# Side-chain swaps in a nanobody designed against ClpS

The target was ClpS from the Bacteroidota/Chlorobiota group, a member of the adaptor family that delivers substrates to the bacterial Clp protease.

Target sequence: MTQANKPASTEETLELEDVETSASEPWRVILYNDEDHTFEEVIAQLIKAIQCTREKASQLTFEVHHHGSAVVYEGEFDKALRVKAILEEIDLITEIKG

Starting nanobody (VHH) sequence: QLQLVESGGGLVQAGGSLRLSCTASGSLYLMGWFRQGPGKEREFVASILSNGSSTYYVDSVKGRFTISRDNAKNTLYLQMNSLKSEDTAVYYCAANPSPSLGSLEHWGKGTRVTVSS

Backbone model:
Amino acid sequence: MTQANKPASTEETLELEDVETSASEPWRVILYNDEDHTFEEVIAQLIKAIQCTREKASQLTFEVHHHGSAVVYEGEFDKALRVKAILEEIDLITEIKG
Amino acid sequence: QLQLVESGGGLVQAGGSLRLSCTASGSLYLMGWFRQGPGKEREFVASILSNGSSTYYVDSVKGRFTISRDNAKNTLYLQMNSLKSEDTAVYYCAANPSPSLGSLEHWGKGTRVTVSS
Repeated sequence: MTQANKPASTEETLELEDVETSASEPWRVILYNDEDHTFEEVIAQLIKAIQCTREKASQLTFEVHHHGSAVVYEGEFDKALRVKAILEEIDLITEIKG
Repeated sequence: QLQLVESGGGLVQAGGSLRLSCTASGSLYLMGWFRQGPGKEREFVASILSNGSSTYYVDSVKGRFTISRDNAKNTLYLQMNSLKSEDTAVYYCAANPSPSLGSLEHWGKGTRVTVSS
């Protein structure tokens, strides 16, 4: 949560915080294998959801296929929810774990 | 009816190389290699898509094994270099004719690789 430059703030700007924010353990979005999708459909949706390279999306898709699941995102909860929602636009099977 | 036939297994000293082949009787989307070591479950080794360039490897073989395919011959290869005793296993060719993420439907009978120390 970042709010910069508040008039009433007693704290000042730029040396502010390193962000080693450890609000808790990072949230993980897990993508599970399913037989109703193709490699290319999953690769495209991963690129859309996590804005990764095609190479990374391909590696994750292989991982899902061969290992049954993969962690496709690790980070803040609000972003994990957005990633999950985008993946589920095409009925992919996902889970968020904290 | 799709058939997969592996060849190229044998006895090799640690540090050596082998090349496995798998010939399919038809065209396939996903092809891959699996192996089953003594007393172990069958495990994934490497796979390759029909484009011949999208590949995936289990971590333990990265940098040592290279998967490739010759689509004109319906043949899958596994070049295994820097072999270790842990690589001793029966190696299976497996394939799926469709681009789906479904289970691999077709399996060969396997070829034995023994790596001596």

Residues are numbered sequentially along each chain, without an antibody numbering scheme. The site on the target comprised a loop from Asn33 to Thr38, a helical stretch bearing Phe39, Glu40, Val42 and Ile43, and another running from Arg54 to His67. All structures and effects described here came from computational prediction, and none was measured. Each variant was made from, and compared with, the parent sequence, meaning the best design at that point.

## The helical face around target Phe62

With Leu30→Phe + Leu49→Val in the sequence, predicted affinity was far lower. Binder Leu30 had rested against target His65, and Leu49 against target Phe39 and Phe62. The variant could not be placed reliably on the target. Enlarging one leucine while shortening the other may have spoiled the fit, but neither swap was tested alone.

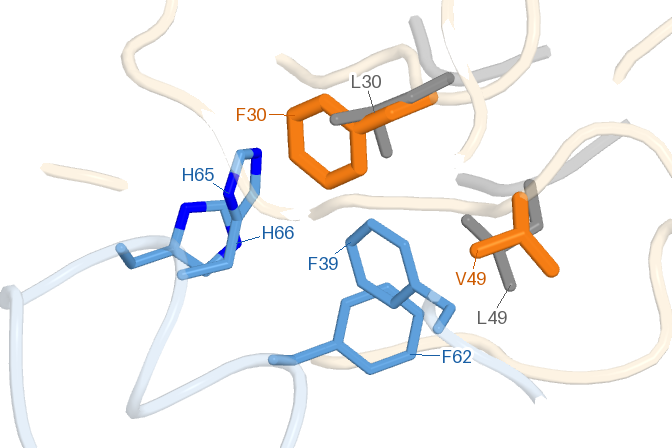
Leu30→Phe + Leu49→Val, with old side chains in gray, new ones in orange, and target Phe39, Phe62, His65 and His66 in blue. Here and below, any dashes link polar atoms that lie close in one sampled model; the text counts only contacts that most of the models share.

Tyr56→Phe made the nanobody a worse predicted binder. The tyrosine had lain along target Gln59, Phe62, Glu63, His66 and His67, with a hydrogen bond to His67. Phenylalanine kept only Gln59 and Phe62, suggesting that the hydroxyl helped seat the ring in this parent sequence.

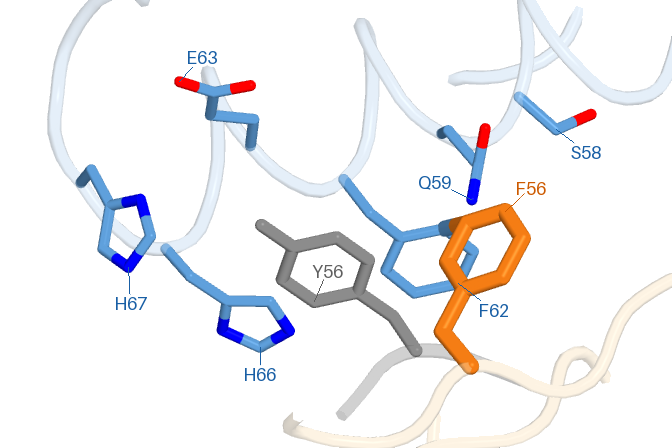
Tyr56→Phe beside target Gln59, Phe62, Glu63, His66 and His67.

Modelled affinity after Thr55→Ser + Pro99→Asn + Ser100→Ala stood far below that of the parent sequence. Binder Thr55 and Pro99 had made backbone hydrogen bonds to target Gln59 and Phe39, respectively, while Ser100 only grazed the site. No dependable complex emerged to show which swap was responsible.

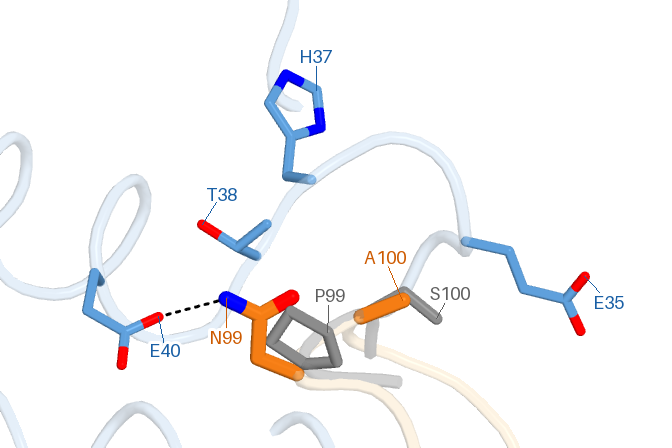
Pro99→Asn + Ser100→Ala near target Glu35, His37, Thr38 and Glu40.

## CDR3 between the target loop and His65

Relative to the parent sequence, Leu104→Tyr was expected to bind far better. At this position in CDR3, the nanobody's third binding loop, leucine had scarcely reached target His65. The longer tyrosine lay against it and hydrogen-bonded to target His66, plausibly because histidines suit both an aromatic ring and a hydroxyl. Binder Tyr29 and the Gly102 backbone gained hydrogen bonds to target Glu40 and His65, respectively. Binder Leu30 shifted from target His65 to Phe39, and Ser47 lost its bond to target His66. The swap was carried forward.

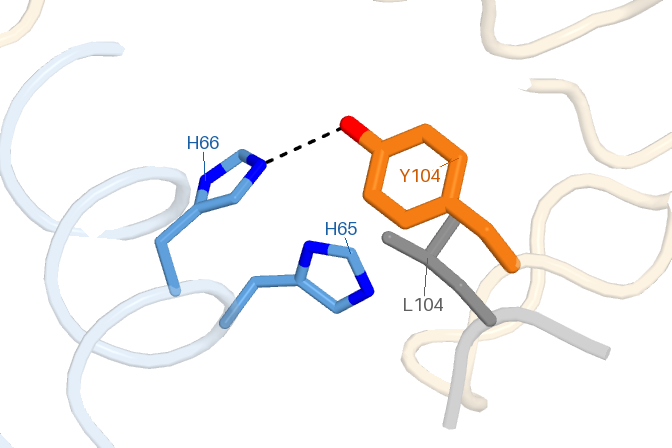
Leu104→Tyr beside target His65 and His66.

With Leu101→Ser, computed binding deteriorated sharply. The leucine had nestled among target Asn33, His37, Thr38, Phe39 and His65, its backbone bonding to Asn33 and His37. The variant had no reliable placement, probably because a small polar side chain could not fill this pocket.

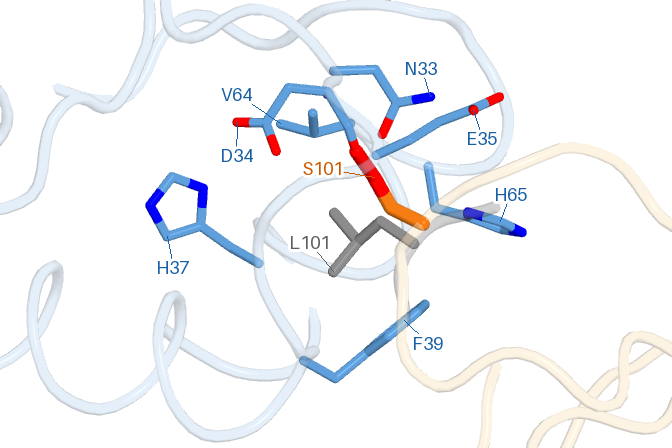
Leu101→Ser among target Asn33, His37, Phe39 and His65.

Once Pro99→Tyr + Leu101→Met + Gly102→Ser was introduced, predicted affinity was lower. Binder Tyr99 kept the proline's contacts, Met101 reached target Val42, Thr61 and Val64, and Ser102 met target Glu35. Packing against target His37 and the bond from binder Tyr29 to target Glu40 were lost, but no single swap could be blamed.

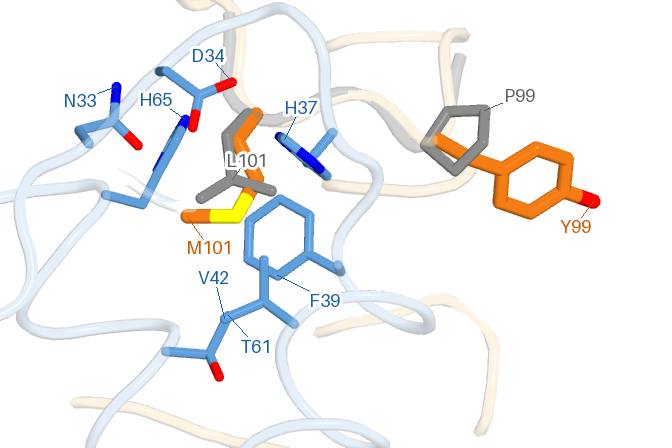
Leu101→Met + Pro99→Tyr with target Asn33, Phe39, Val42, Thr61 and His65.

Leu30→Arg + Thr55→Ala + Leu101→Ser made modelled binding far worse and left the binder's position uncertain. The serine swap had been enough to do this alone, so any cost of placing a charged arginine beside target Phe39 was hidden.

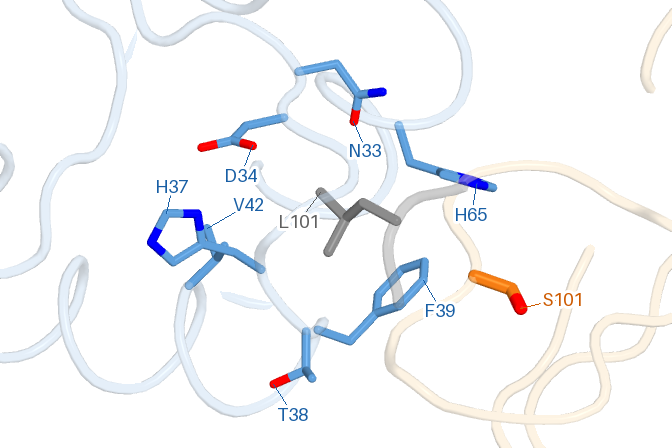
Leu101→Ser laid onto the earlier design's pose, with target Asn33, His37, Phe39 and His65.

Computed affinity after Pro99→Glu + Gly102→Thr stood below that of the parent sequence. Both positions kept their backbone bonds and Thr102 added contact with target Glu35, but binder Tyr29 again lost its bond to target Glu40. A carboxylate at position 99 may have been unwelcome near that acidic residue.

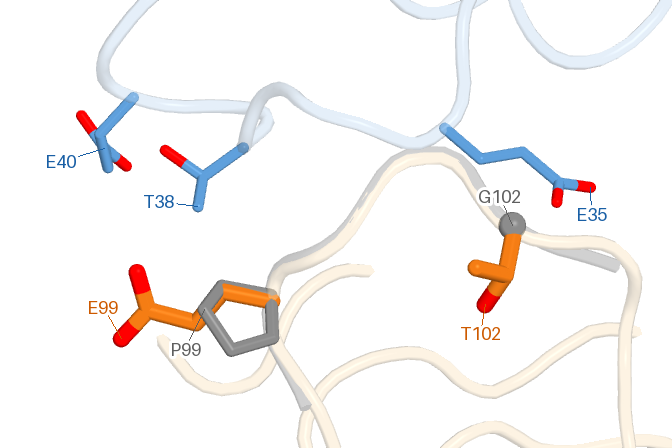
Pro99→Glu + Gly102→Thr near target Glu35, Thr38 and Glu40.

Relative to the parent sequence, Leu49→Phe + Pro99→Ser + Leu101→Met was predicted to bind about the same. Binder Phe49 extended to target Ile43, Ser99 traded packing against target Thr38 for a hydrogen bond to Glu40, and Met101 reached further into the pocket. The added contacts brought no net advantage, and the swaps were not kept.

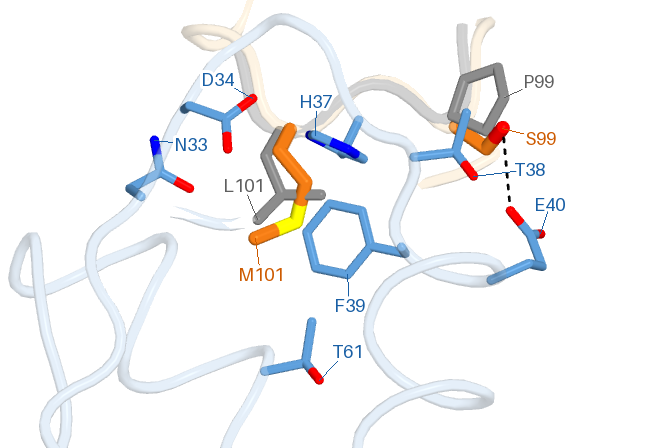
Leu101→Met + Pro99→Ser with target His37, Thr38, Phe39, Glu40 and Thr61.

## The pocket and its acidic rim

With Tyr29→Lys + Ser47→Lys, predicted binding deteriorated greatly. Binder Tyr29 had engaged target Phe39 and Glu40. The nanobody now sat differently, with Lys29 and Lys47 forming salt bridges to target Glu35 and Glu41, respectively. These charge pairs apparently could not replace the original interface.

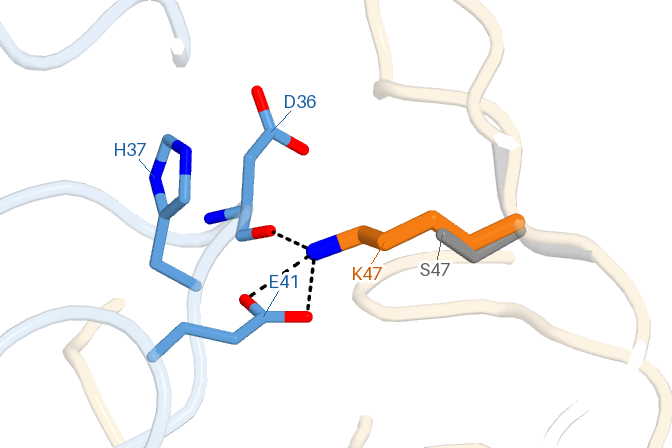
Ser47→Lys with target Asp36, His37 and Glu41, the old binder laid onto the new pose.

Once Asn51→Asp + Gly102→Thr + Ser103→Pro was in place, modelled affinity was higher. Binder Thr102 leaned on target Glu35 and kept the backbone bond to His65. Binder Pro103 only brushed the target, though it may have stiffened CDR3, and Asp51 had no consistent partner. All three swaps were carried forward, their separate contributions unresolved.

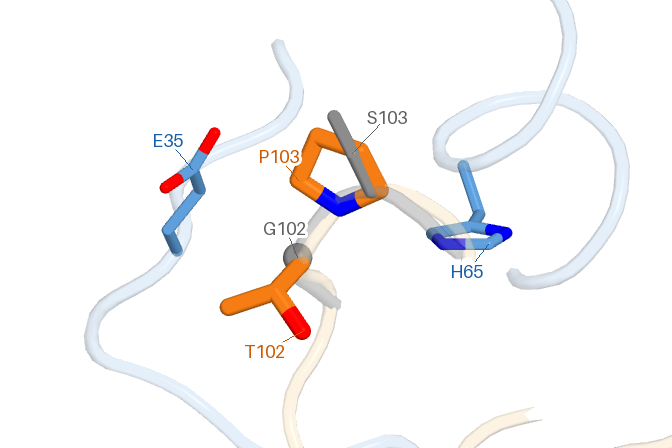
Gly102→Thr + Ser103→Pro beside target Glu35 and His65.

Ser53→Ile + Leu101→Met made the nanobody a better predicted binder. Position 53 had no lasting target contact before or after. Methionine gave up packing against target His37 but added Asn33, Val42, Thr61 and Val64, with the backbone bonds intact. Its longer, flexible chain probably filled the pocket more fully, although earlier combinations containing it had not improved and Ile53 may have contributed. Both swaps were kept.

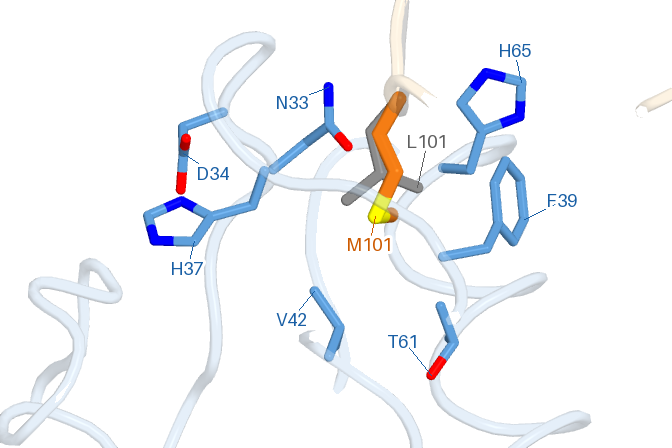
Leu101→Met among target Asn33, His37, Phe39, Val42, Thr61 and His65.

## Contacts around target Phe39 and His66

Predicted affinity after Leu30→Ile + Tyr56→Phe + Ser100→Tyr stood about level with that of the parent sequence, which was retained. Binder Ile30 and Phe56 preserved the existing packing, Tyr100 lay along target Asp36, His37 and Thr38, and Tyr29 lost its bond to target Glu40. Binder Tyr56 no longer bonded to target His67 in this parent sequence, perhaps making its hydroxyl easier to spare.

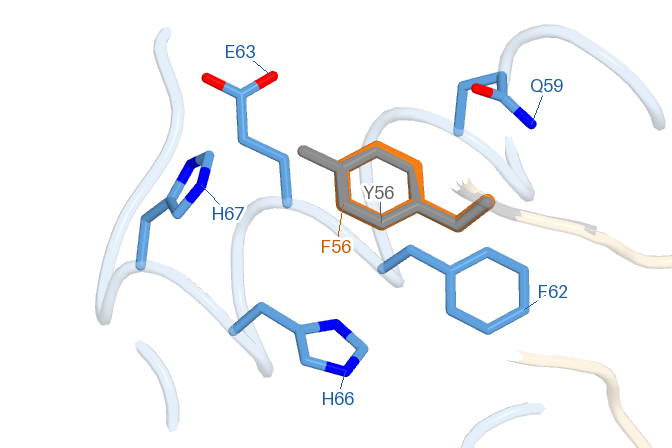
Tyr56→Phe with target Phe62, Glu63, His66 and His67.

Compared with the parent sequence, Tyr29→Phe + Ser47→Asn + Ile48→Leu was expected to bind far worse. Binder Phe29 still met target Phe39 but lacked the hydroxyl for Glu40. Binder Asn47 pressed against target Phe62, while Leu48 made no stable contact. Elsewhere, binder Tyr104 lost target His66 and Asp51 came near the like-charged target Glu40, suggesting a disturbance across the interface.

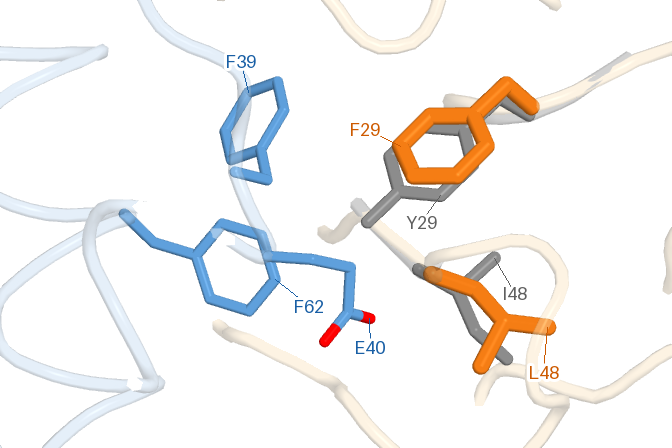
Tyr29→Phe + Ile48→Leu near target Phe39, Glu40 and Phe62.

With Leu30→Gln + Tyr56→Val + Met101→Ile, computed binding fell steeply, and no trustworthy complex was obtained. A polar amide by target Phe39, the loss of a ring against target Phe62, and a β-branched residue in the pocket were all plausible causes.

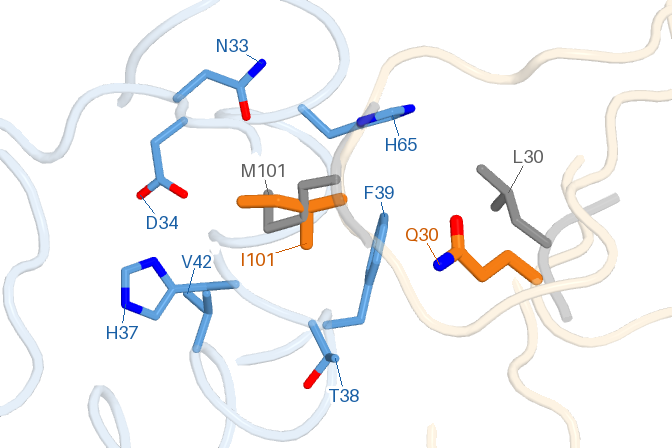
Met101→Ile + Leu30→Gln with target Asn33, His37, Phe39, Val42 and His65.

Once Ser47→Asp + Tyr56→Leu + Tyr104→Asp was introduced, predicted affinity was far lower. Both tyrosines had packed against target His66. Removing their rings while adding carboxylates, which are costly to bury, may explain why the variant found no convincing placement.

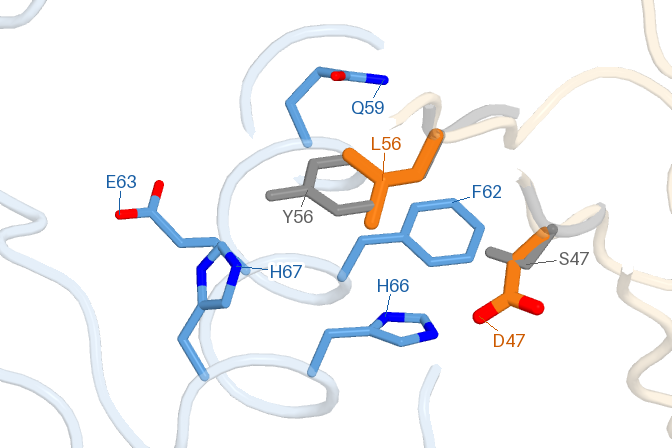
Tyr56→Leu + Ser47→Asp laid onto the earlier design's pose, with target Phe62, Glu63 and His66.

Ser54→Leu + Tyr56→Val + Met101→Ser made modelled binding far worse, with no reliable complex. Binder Ser54 had been peripheral, whereas Tyr56 and Met101 were well packed. The result resembled that of serine alone at position 101, consistent with an underfilled pocket.

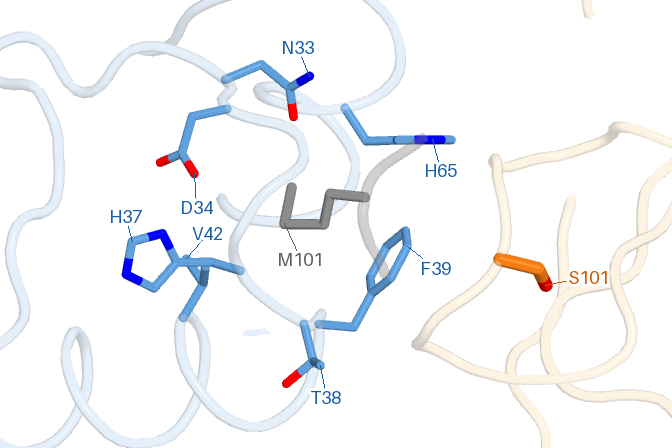
Met101→Ser laid onto the earlier design's pose, with target Asn33, Phe39, Val42 and His65.

Computed affinity after Ser47→Arg + Thr55→Ser + Tyr56→Phe stood far below that of the parent sequence, and the binding geometry was uncertain. Binder Phe56 had been tolerated in another variant of this parent sequence, and Thr55 bonded through its backbone. Crowding by arginine near target Phe62 and His66 was therefore a reasonable suspect, though Ser55 could not be excluded.

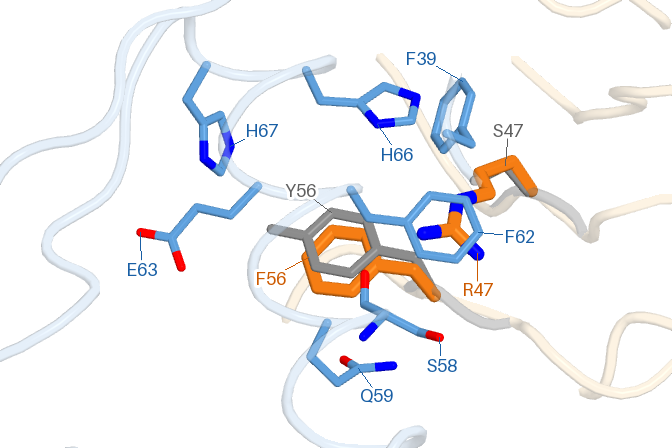
Tyr56→Phe + Ser47→Arg laid onto the earlier design's pose, with target Phe39, Phe62 and His66.

## CDR3 beside target Thr38

Relative to the parent sequence, Pro99→Glu + Met101→Leu + Pro103→Ser was predicted to bind worse. Binder Glu99 kept the proline's contacts and Ser103 stayed marginal, but Leu101 lost target Asn33, Val42, Thr61 and Val64. Shallower packing and a negative charge near target Glu40 may both have contributed.

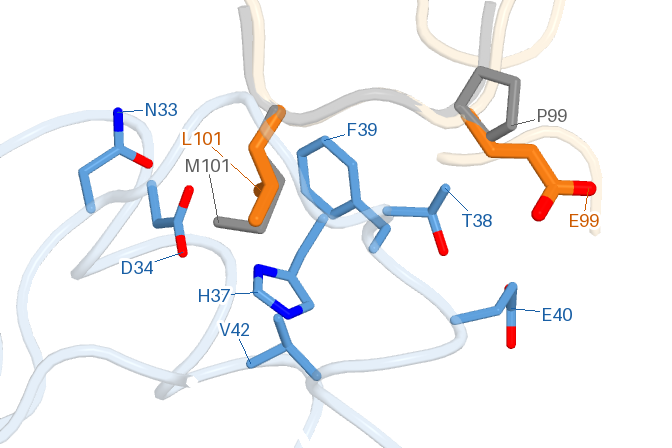
Met101→Leu + Pro99→Glu with target Asn33, Thr38, Phe39, Glu40 and Val42.

## The whole interface

The best design carried Asn51→Asp + Ser53→Ile + Leu101→Met + Gly102→Thr + Ser103→Pro + Leu104→Tyr and was predicted to bind far better than the start. In its confidently modelled complex, binder Asp51 formed a salt bridge with target Arg54, a contact not evident when that swap was introduced.

Final sequence: QLQLVESGGGLVQAGGSLRLSCTASGSLYLMGWFRQGPGKEREFVASILSDGISTYYVDSVKGRFTISRDNAKNTLYLQMNSLKSEDTAVYYCAANPSPSMTPYEHWGKGTRVTVSS

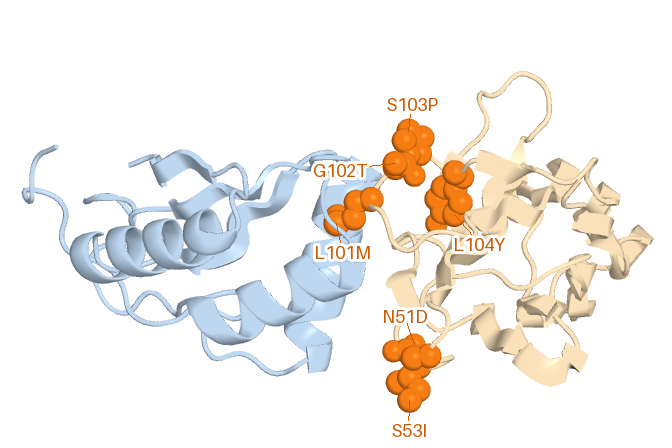
The final complex, with the target in pale blue, the binder in pale orange, and side chains that differ from the start as orange spheres.

The predictions favored a long hydrophobic side chain at binder position 101, reaching toward target Val42, Thr61 and Val64, with backbone bonds from positions 99, 101 and 102 holding CDR3 in place. Tyrosine at 104, against target His65 and His66, gave the clearest single gain. Around these, the models preferred an aromatic ring at 56, hydrophobic residues at 30 and 49 over target Phe39, and tyrosine at 29 to bond with target Glu40. Binder Phe44 also packed against target His66 but was never varied.

The predictions most clearly disfavored serine at 101. On evidence from combined swaps only, they also argued against charged residues at 47, polar ones at 30, aliphatic ones at 56, and acidic ones at 99 or 104. Extra contacts or salt bridges did not by themselves ensure better predicted binding.